# Side-chain recognition between a minibinder and a DUF1474 family protein

The surface covered by this 83-residue minibinder lies along two helical stretches of a DUF1474 family protein from Mammaliicoccus. It is largely a strip of leucine, isoleucine, valine, methionine and phenylalanine, with polar and charged side chains alongside.

Target sequence: MNNNLWEIGNIQSDLDILKDKISDLVQSNFYITEDYFDSECLEDMKAVEWFGMSYRELRIKTNQSHELLLIYQKEMAKLVMQFDKVLSNMREGDSNV

Starting binder sequence: MSEEEIEEQIKVNILAGDIANDIVFLDQNPDLNGEPFEKLINVLLGVIKLLWPQMSEKEREAFIARLKESGKGEEYIKVLLAN

Here is the predicted structure of the unmutated complex.
Amino acid sequence: MNNNLWEIGNIQSDLDILKDKISDLVQSNFYITEDYFDSECLEDMKAVEWFGMSYRELRIKTNQSHELLLIYQKEMAKLVMQFDKVLSNMREGDSNV
Amino acid sequence: MSEEEIEEQIKVNILAGDIANDIVFLDQNPDLNGEPFEKLINVLLGVIKLLWPQMSEKEREAFIARLKESGKGEEYIKVLLAN
């Protein structure tokens, strides 16, 4: 079995998992905008009061979303390094022919 | 064509299809930008360049068609086909 193809498949499988994580984060960010920012402005004092009462929850959700994105960026960088390693192996094997 | 060569070509074609989907996903996601995501697309294109000679003509055509579905697909195709 070609070890490089097997390694590419493993890395691609890890990328599929990361794609699912990113899709979940995109959906979570959509819910934040839908739940907290569905109008262009806060039109009366009742809306202002509701937003103020929601501040802590919004801050937590926004902070969590930011932290996940930073984690996913690090996972992405790891996948790049893994693919680069396999690319180097394949180029060295190709030169042996 | 030997049985081993046929099996390897099938694996290459499957991986190429998966990689095309990865590139399109990364390119179409508006929340994904910046250096790590651009680098990932570039290494995926690098992998395809090395697999390209082993890909069937039908799979090469499918890969190009899939990439054209992304916003920068024509740009990626130009990079891929440049020697």
């Amino acid at each position: 079995m070609n070890n490089n193809l097997w390694e590419i498949g493993n890395i691609q499988s890890d990328l599929d998992i990361l794609k699912d994580k990113i899709s979940d984060l995109v959906q979570s960010n959509f819910y934040i905008t839908e739940d907290y920012f569905d109008s262009e402005c806060l039109e009366d004092m009742k809306a202002v009061e509701w937003f103020g009462m929601s501040y802590r929850e919004l801050r937590i959700k926004t902070n969590q979303s930011h932290e996940l994105l930073l984690i996913y960026q690090k996972e992405m960088a790891k996948l790049v390094m893994q693919f680069d390693k396999v690319l180097s192996n394949m180029r060295e094997g190709d030169s042996n022919v | 064509m030997s049985e081993e060569e046929i099996e390897e070509q099938i694996k290459v074609n499957i991986l190429a299809g998966d990689i095309a989907n990865d590139i399109v996903f990364l390119d179409q996601n508006p929340d994904l930008n910046g250096e790590p995501f651009e680098k990932l697309i570039n290494v995926l294109l690098g992998v395809i360049k090395l697999l390209w000679p082993q890909m069937s003509e039908k799979e090469r055509e499918a890969f190009i068609a899939r990439l054209k579905e992304s916003g920068k697909g024509e740009e990626y195709i130009k990079v891929l086909l440049a020697n």

Binder helix 1 runs along the target from L5 to I22, while helix 2 mainly covers target Q73 to R91. Below, residues belong to the binder unless marked as the target's, and each mutant is made from and compared with the working design, the best so far. All structures are predicted, and each effect comes from comparing computed interfaces rather than from measurement.

1. L15M+D22S ranks far lower than the starting design. Originally, L15 rests against target L5 and I8, while D22 forms a hydrogen bond with target Q12 and a salt bridge with target K19. Serine lacks aspartate's charge and reach, but the mutant cannot be placed reliably, and neither substitution can be blamed separately.

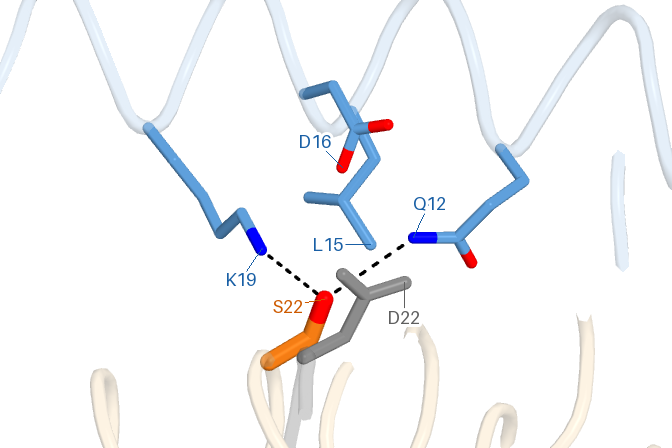
D22S is shown with the old side chain in gray, the new one in orange, and target Q12, L15, D16 and K19 in blue. Only one of the repeated predictions is pictured each time, with dashes for its possible hydrogen bonds; only those that persist from model to model count as bonds in the text.

2. F37A is predicted to bind far better and becomes the working design. The phenylalanine in helix 2 lies against target Q73 and M76, whereas alanine only grazes that methionine. L40 gains target L79, and E8 loosens its contact with target L5. Removing the ring may let helix 2 seat more comfortably.

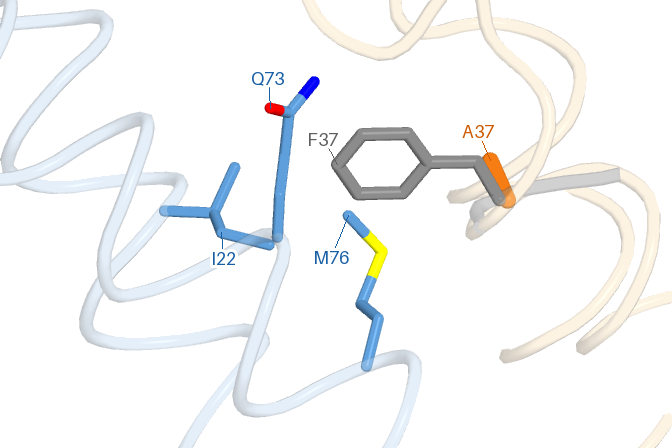
F37A is shown with target I22, Q73 and M76.

3. F25E+N29V is disfavored by the calculation. In helix 1, F25 covers target K19 and I22; glutamate makes a salt bridge to the lysine but leaves the isoleucine. Position 29 stays at the fringe of the interface. The exposed ion pair probably does not repay the lost hydrophobic contact, although the valine may also contribute.

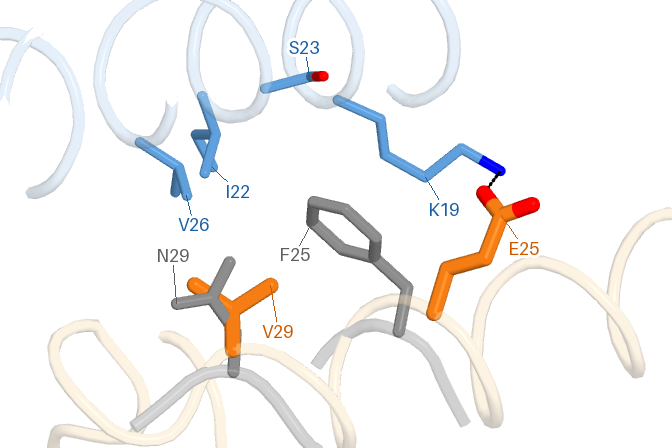
F25E+N29V is shown with target K19, I22, S23 and V26.

4. E8L+D22N is predicted to be severely damaging. E8 only brushes the target's N-terminus, whereas D22 engages target Q12 and K19. Asparagine keeps aspartate's size but cannot form the salt bridge, which makes the lost charge a plausible cause. The mutant yields no dependable complex in which to check this.

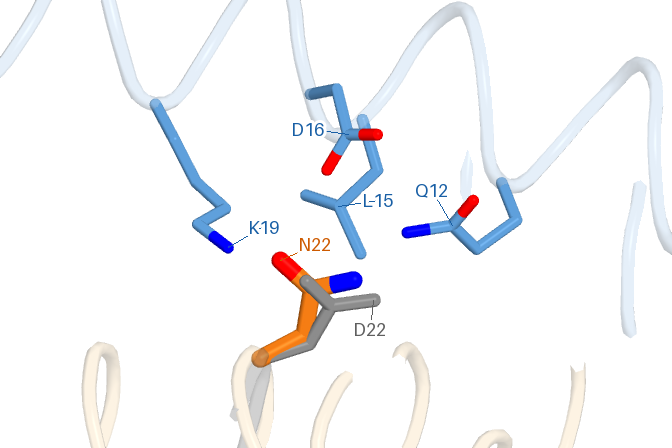
D22N is overlaid on the earlier design's pose, beside target Q12, L15, D16 and K19.

5. V47F+Q54W ranks far below the working design. In helix 2, V47 fits against target I8 and L87, and Q54 meets target M1. Two large aromatic replacements may crowd this end of the interface, but the mutant's placement is too uncertain to show it.

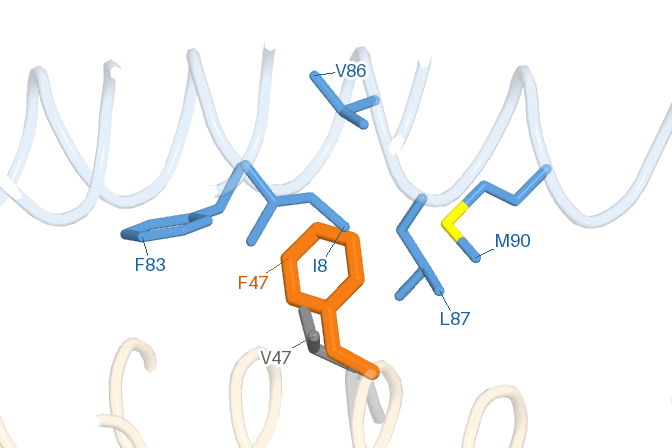
V47F is shown with target I8, F83, V86, L87 and M90.

6. N33L+E59S is predicted to boost binding, and both substitutions are carried forward. N33, in helix 1, has no consistent partner; leucine spans target I22 and M76 and makes a backbone hydrogen bond to target Q73. Its neighbor L32 shifts from target I22 to target L69. Position 59, in helix 3, stays off the interface, so the new hydrophobic bridge is the likelier source of the gain.

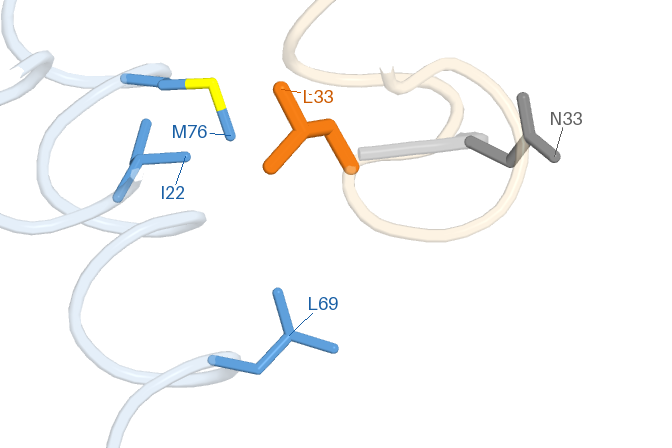
N33L is shown with target I22, L69 and M76, with the old binder laid onto the new pose.

7. E8Y+L50S leaves the ranking about level and is not retained. Tyrosine lies against target M1 and L5, which glutamate only skims, and binder L15 gains target L5. Serine keeps the contact of L50 with target M90 but loses target L87. The effects may cancel, or both may be small.

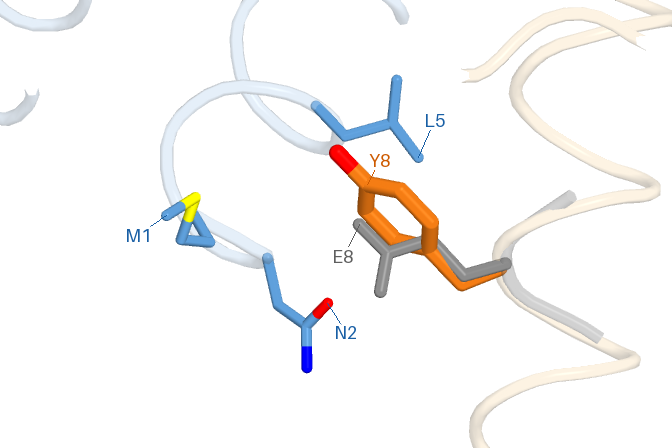
E8Y is shown with target M1, N2 and L5.

8. I48A is predicted to be tolerated, without advantage, and the working design stands. Neither side chain at this helix 2 position consistently reaches the target, which probably explains the indifference. Elsewhere, binder L15 loses its contact with target Q12.

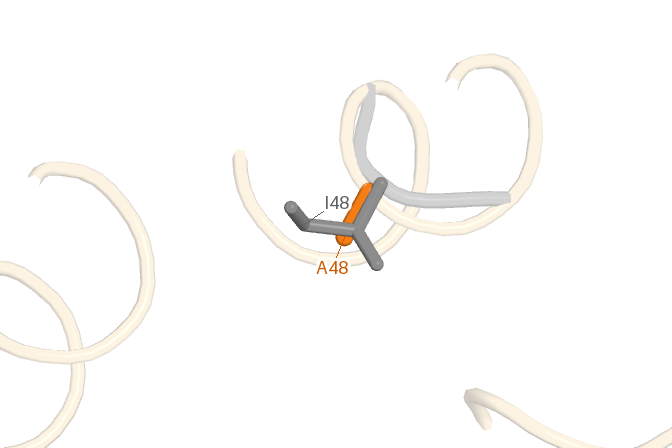
I48A is shown with no target residue near enough to draw.

9. P30S+I48A ranks higher, and the pair enters the working design. Neither position has a steady target partner before or after. Binder L15 trades target Q12 for target L5, and L40 loses target L15. Since I48A alone is neutral, P30S appears to matter, alone or in concert with it. The contacts do not explain the gain; replacing proline may ease the backbone of helix 1.

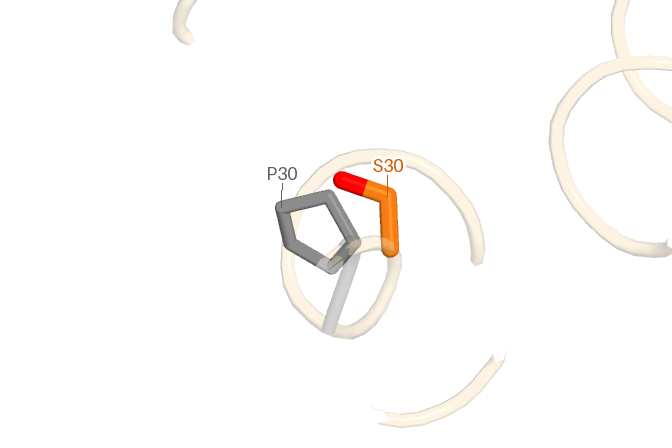
P30S is shown with no target residue close enough to appear.

10. N29I+P36N is strongly disfavored. P36, in helix 2, sits against target Q73 and M76; asparagine touches target M76 and A77 and hydrogen-bonds to the backbone of target Q73. Position 29, formerly marginal, reaches target I22. However, L33 loses its backbone hydrogen bond, V43 loses target V80, and binder L15 loses target L5, suggesting that the new contacts come at the expense of the overall fit.

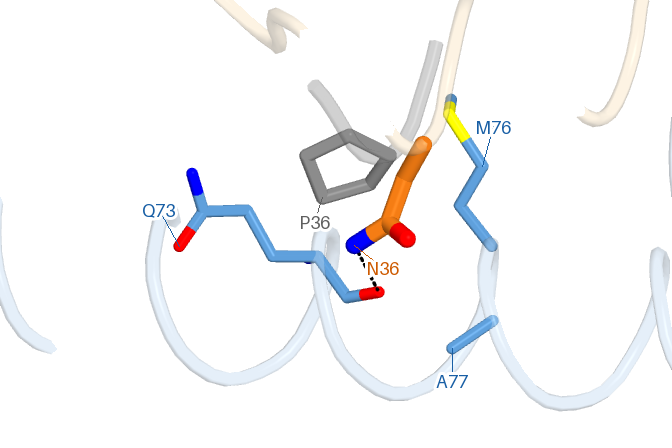
P36N is shown with target Q73, M76 and A77.

11. D18L+L26I makes no appreciable difference to the ranking and is set aside. Leucine leans on target Q12 just as D18 does, while position 26 gives up a faint contact with target M76. Extra hydrophobicity at position 18 probably earns little opposite a polar glutamine.

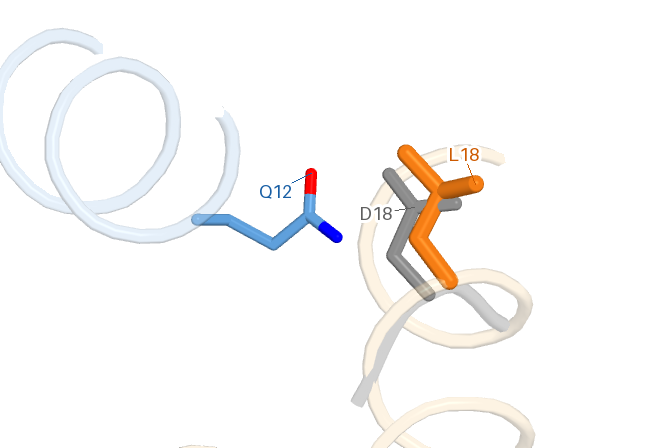
D18L is shown with target Q12.

12. L33H+V43W is predicted to bind far worse. In the working design, L33 bridges target I22 and M76, and V43 nestles against target V80 and F83. Histidine may be too polar for the first site, or tryptophan too large for the second. With no reliable placement for the mutant, both explanations remain open.

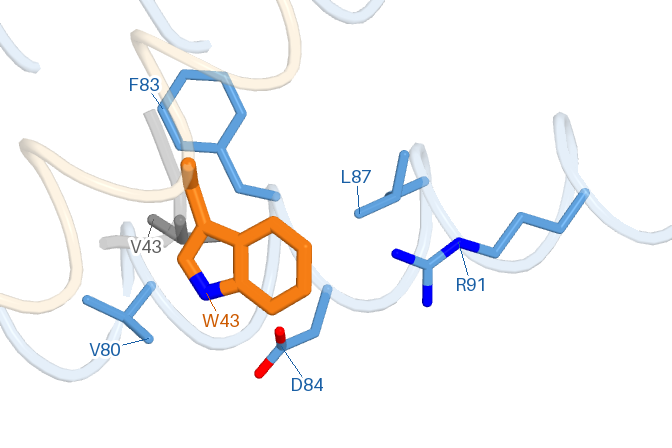
V43W is shown with target V80, F83, D84, L87 and R91.

13. L40V+V47F is predicted to diminish binding sharply. Shortening L40 preserves contact with target M76, V80 and F83 but forfeits target L79. Phenylalanine adds target I11, V86 and M90 to the partners of V47, while V43 loses target V80 and L44 loses target F83. The ring may gain its reach by unsettling the middle of helix 2.

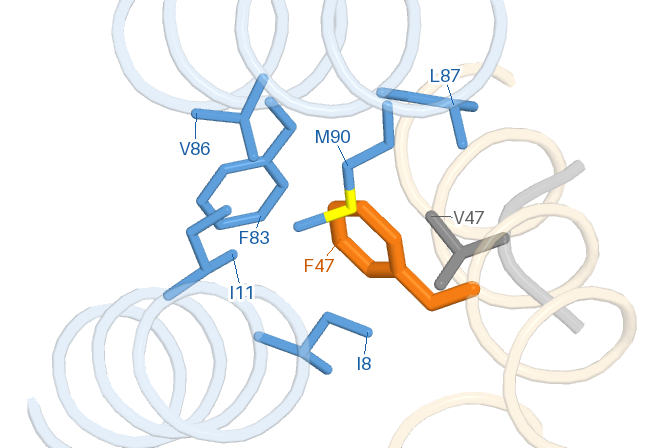
V47F is shown with target I8, I11, F83, V86, L87 and M90.

14. V47I+L51F ranks alongside the working design and does not replace it. Isoleucine keeps target L87 and exchanges target I8 for target F83. F51 lies against target L5, I8 and M90, where leucine makes only glancing contact. V43 loses target V80 and L44 loses target L15, possibly offsetting these additions.

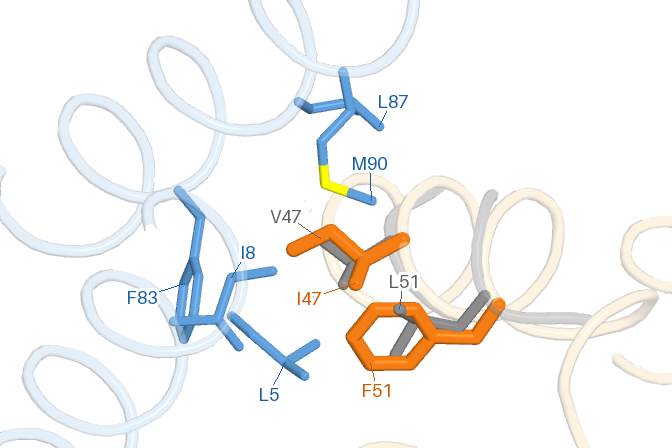
V47I+L51F is shown with target L5, I8, F83, L87 and M90.

15. L15F+D22A is heavily disfavored by the calculation. Alanine can make neither of the polar interactions of D22 with target Q12 and K19, and phenylalanine adds bulk where binder L15 meets target L5 and I8. No trustworthy complex emerges. Serine, asparagine and alanine at position 22 all accompany large losses, implicating the aspartate, though always alongside another substitution.

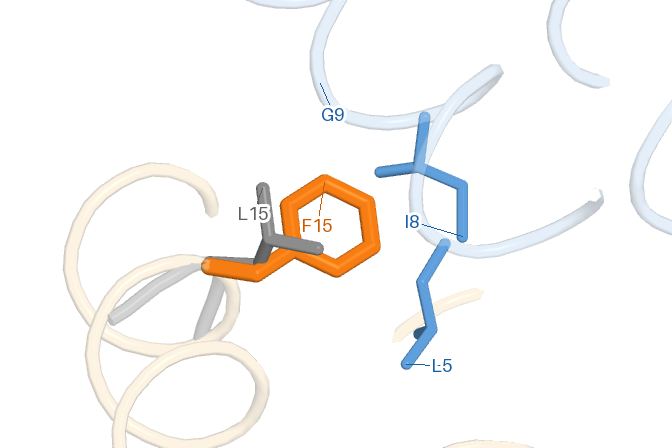
L15F is overlaid on the earlier design's pose, beside target L5, I8 and G9.

16. V47F alone ranks lower. The ring keeps the valine's partners, target I8 and L87, and adds target F83, V86 and M90. Meanwhile L40 leaves target M76 and L79 and gains target L15. As in mutant 13, bulk at position 47 seems to disturb packing farther along the helix.

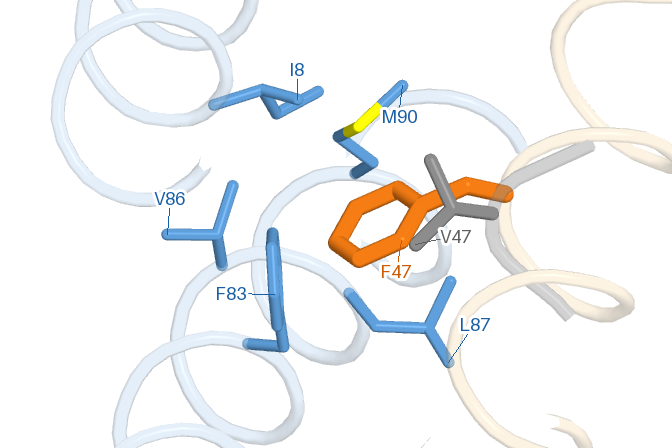
V47F is shown among target I8, F83, V86, L87 and M90.

17. E8Y+N21Q is predicted to be neutral and is not adopted. Tyrosine retains the contact of E8 with target L5 and adds target N2, while either amide at position 21 only grazes target K19. Together with mutant 7, this suggests that a ring near the target's N-terminus offers little.

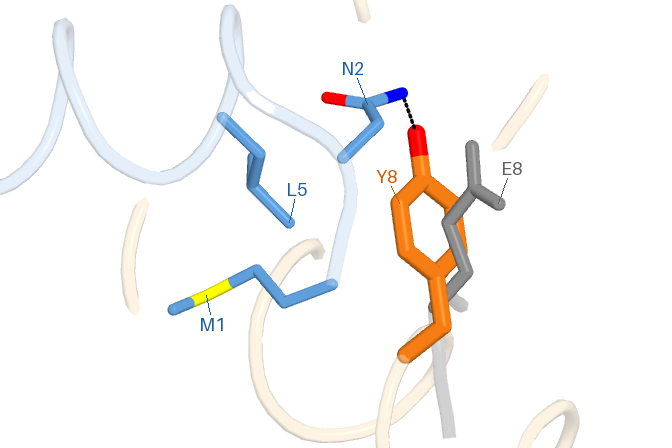
E8Y is shown beside target M1, N2 and L5.

18. L40V alone is predicted to be tolerated, leaving the working design unchanged. Valine holds target M76 and V80 but releases target L79 and F83. V47 picks up that phenylalanine, perhaps in compensation. The large loss in mutant 13 thus suggests that shortening L40 becomes costly when position 47 is also enlarged.

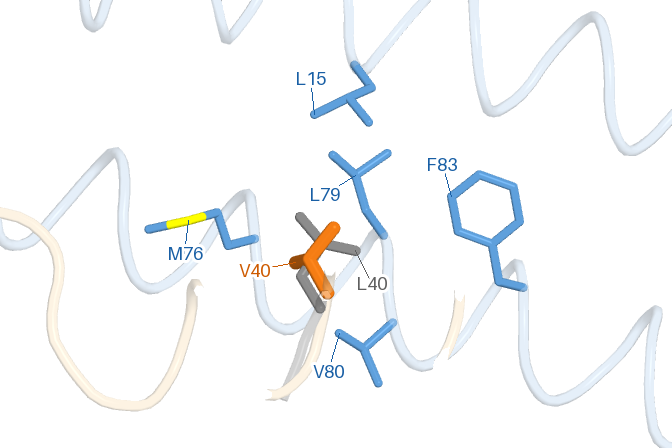
L40V is shown with target L15, M76, L79, V80 and F83.

The best design overall is mutant 9, which carries P30S+N33L+F37A+I48A+E59S. It ranks far higher than the start, and its interface is predicted with confidence.

Final binder sequence: MSEEEIEEQIKVNILAGDIANDIVFLDQNSDLLGEPAEKLINVLLGVAKLLWPQMSEKSREAFIARLKESGKGEEYIKVLLAN

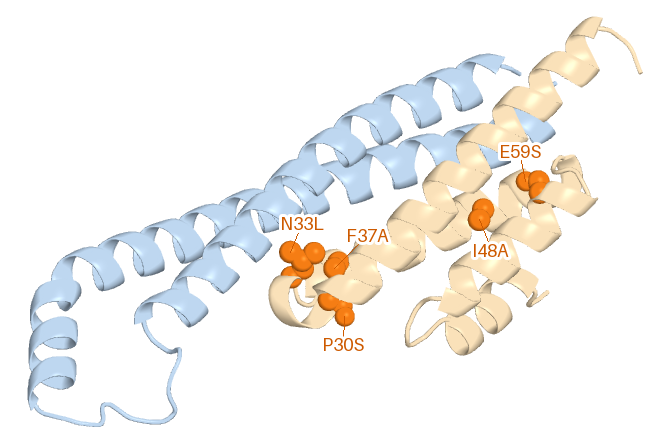
The final complex is shown with the target in pale blue, the binder in pale orange, and side chains that differ from the start as orange spheres.

Against this target, the predictions favor a row of moderately sized aliphatic side chains on helix 2: L40, V43, L44, V47 and L50. Valine can serve at position 40, and isoleucine at 47 is tolerated alongside L51F. Near target M76, they favor a small residue at 37 and, on the evidence of paired substitutions, leucine at 33 and proline at 36. Helix 1 appears best served by leucine at 15, aspartate at 22 facing target Q12 and K19, a hydrophobic ring at 25, and serine rather than proline at 30.

The calculations argue against phenylalanine at 37 or 47 and, less directly, against tryptophan at 43, polar residues at 25 or 33, and loss of the charge at 22. They favor side chains that fit without displacing their neighbors over those that merely touch more of the target.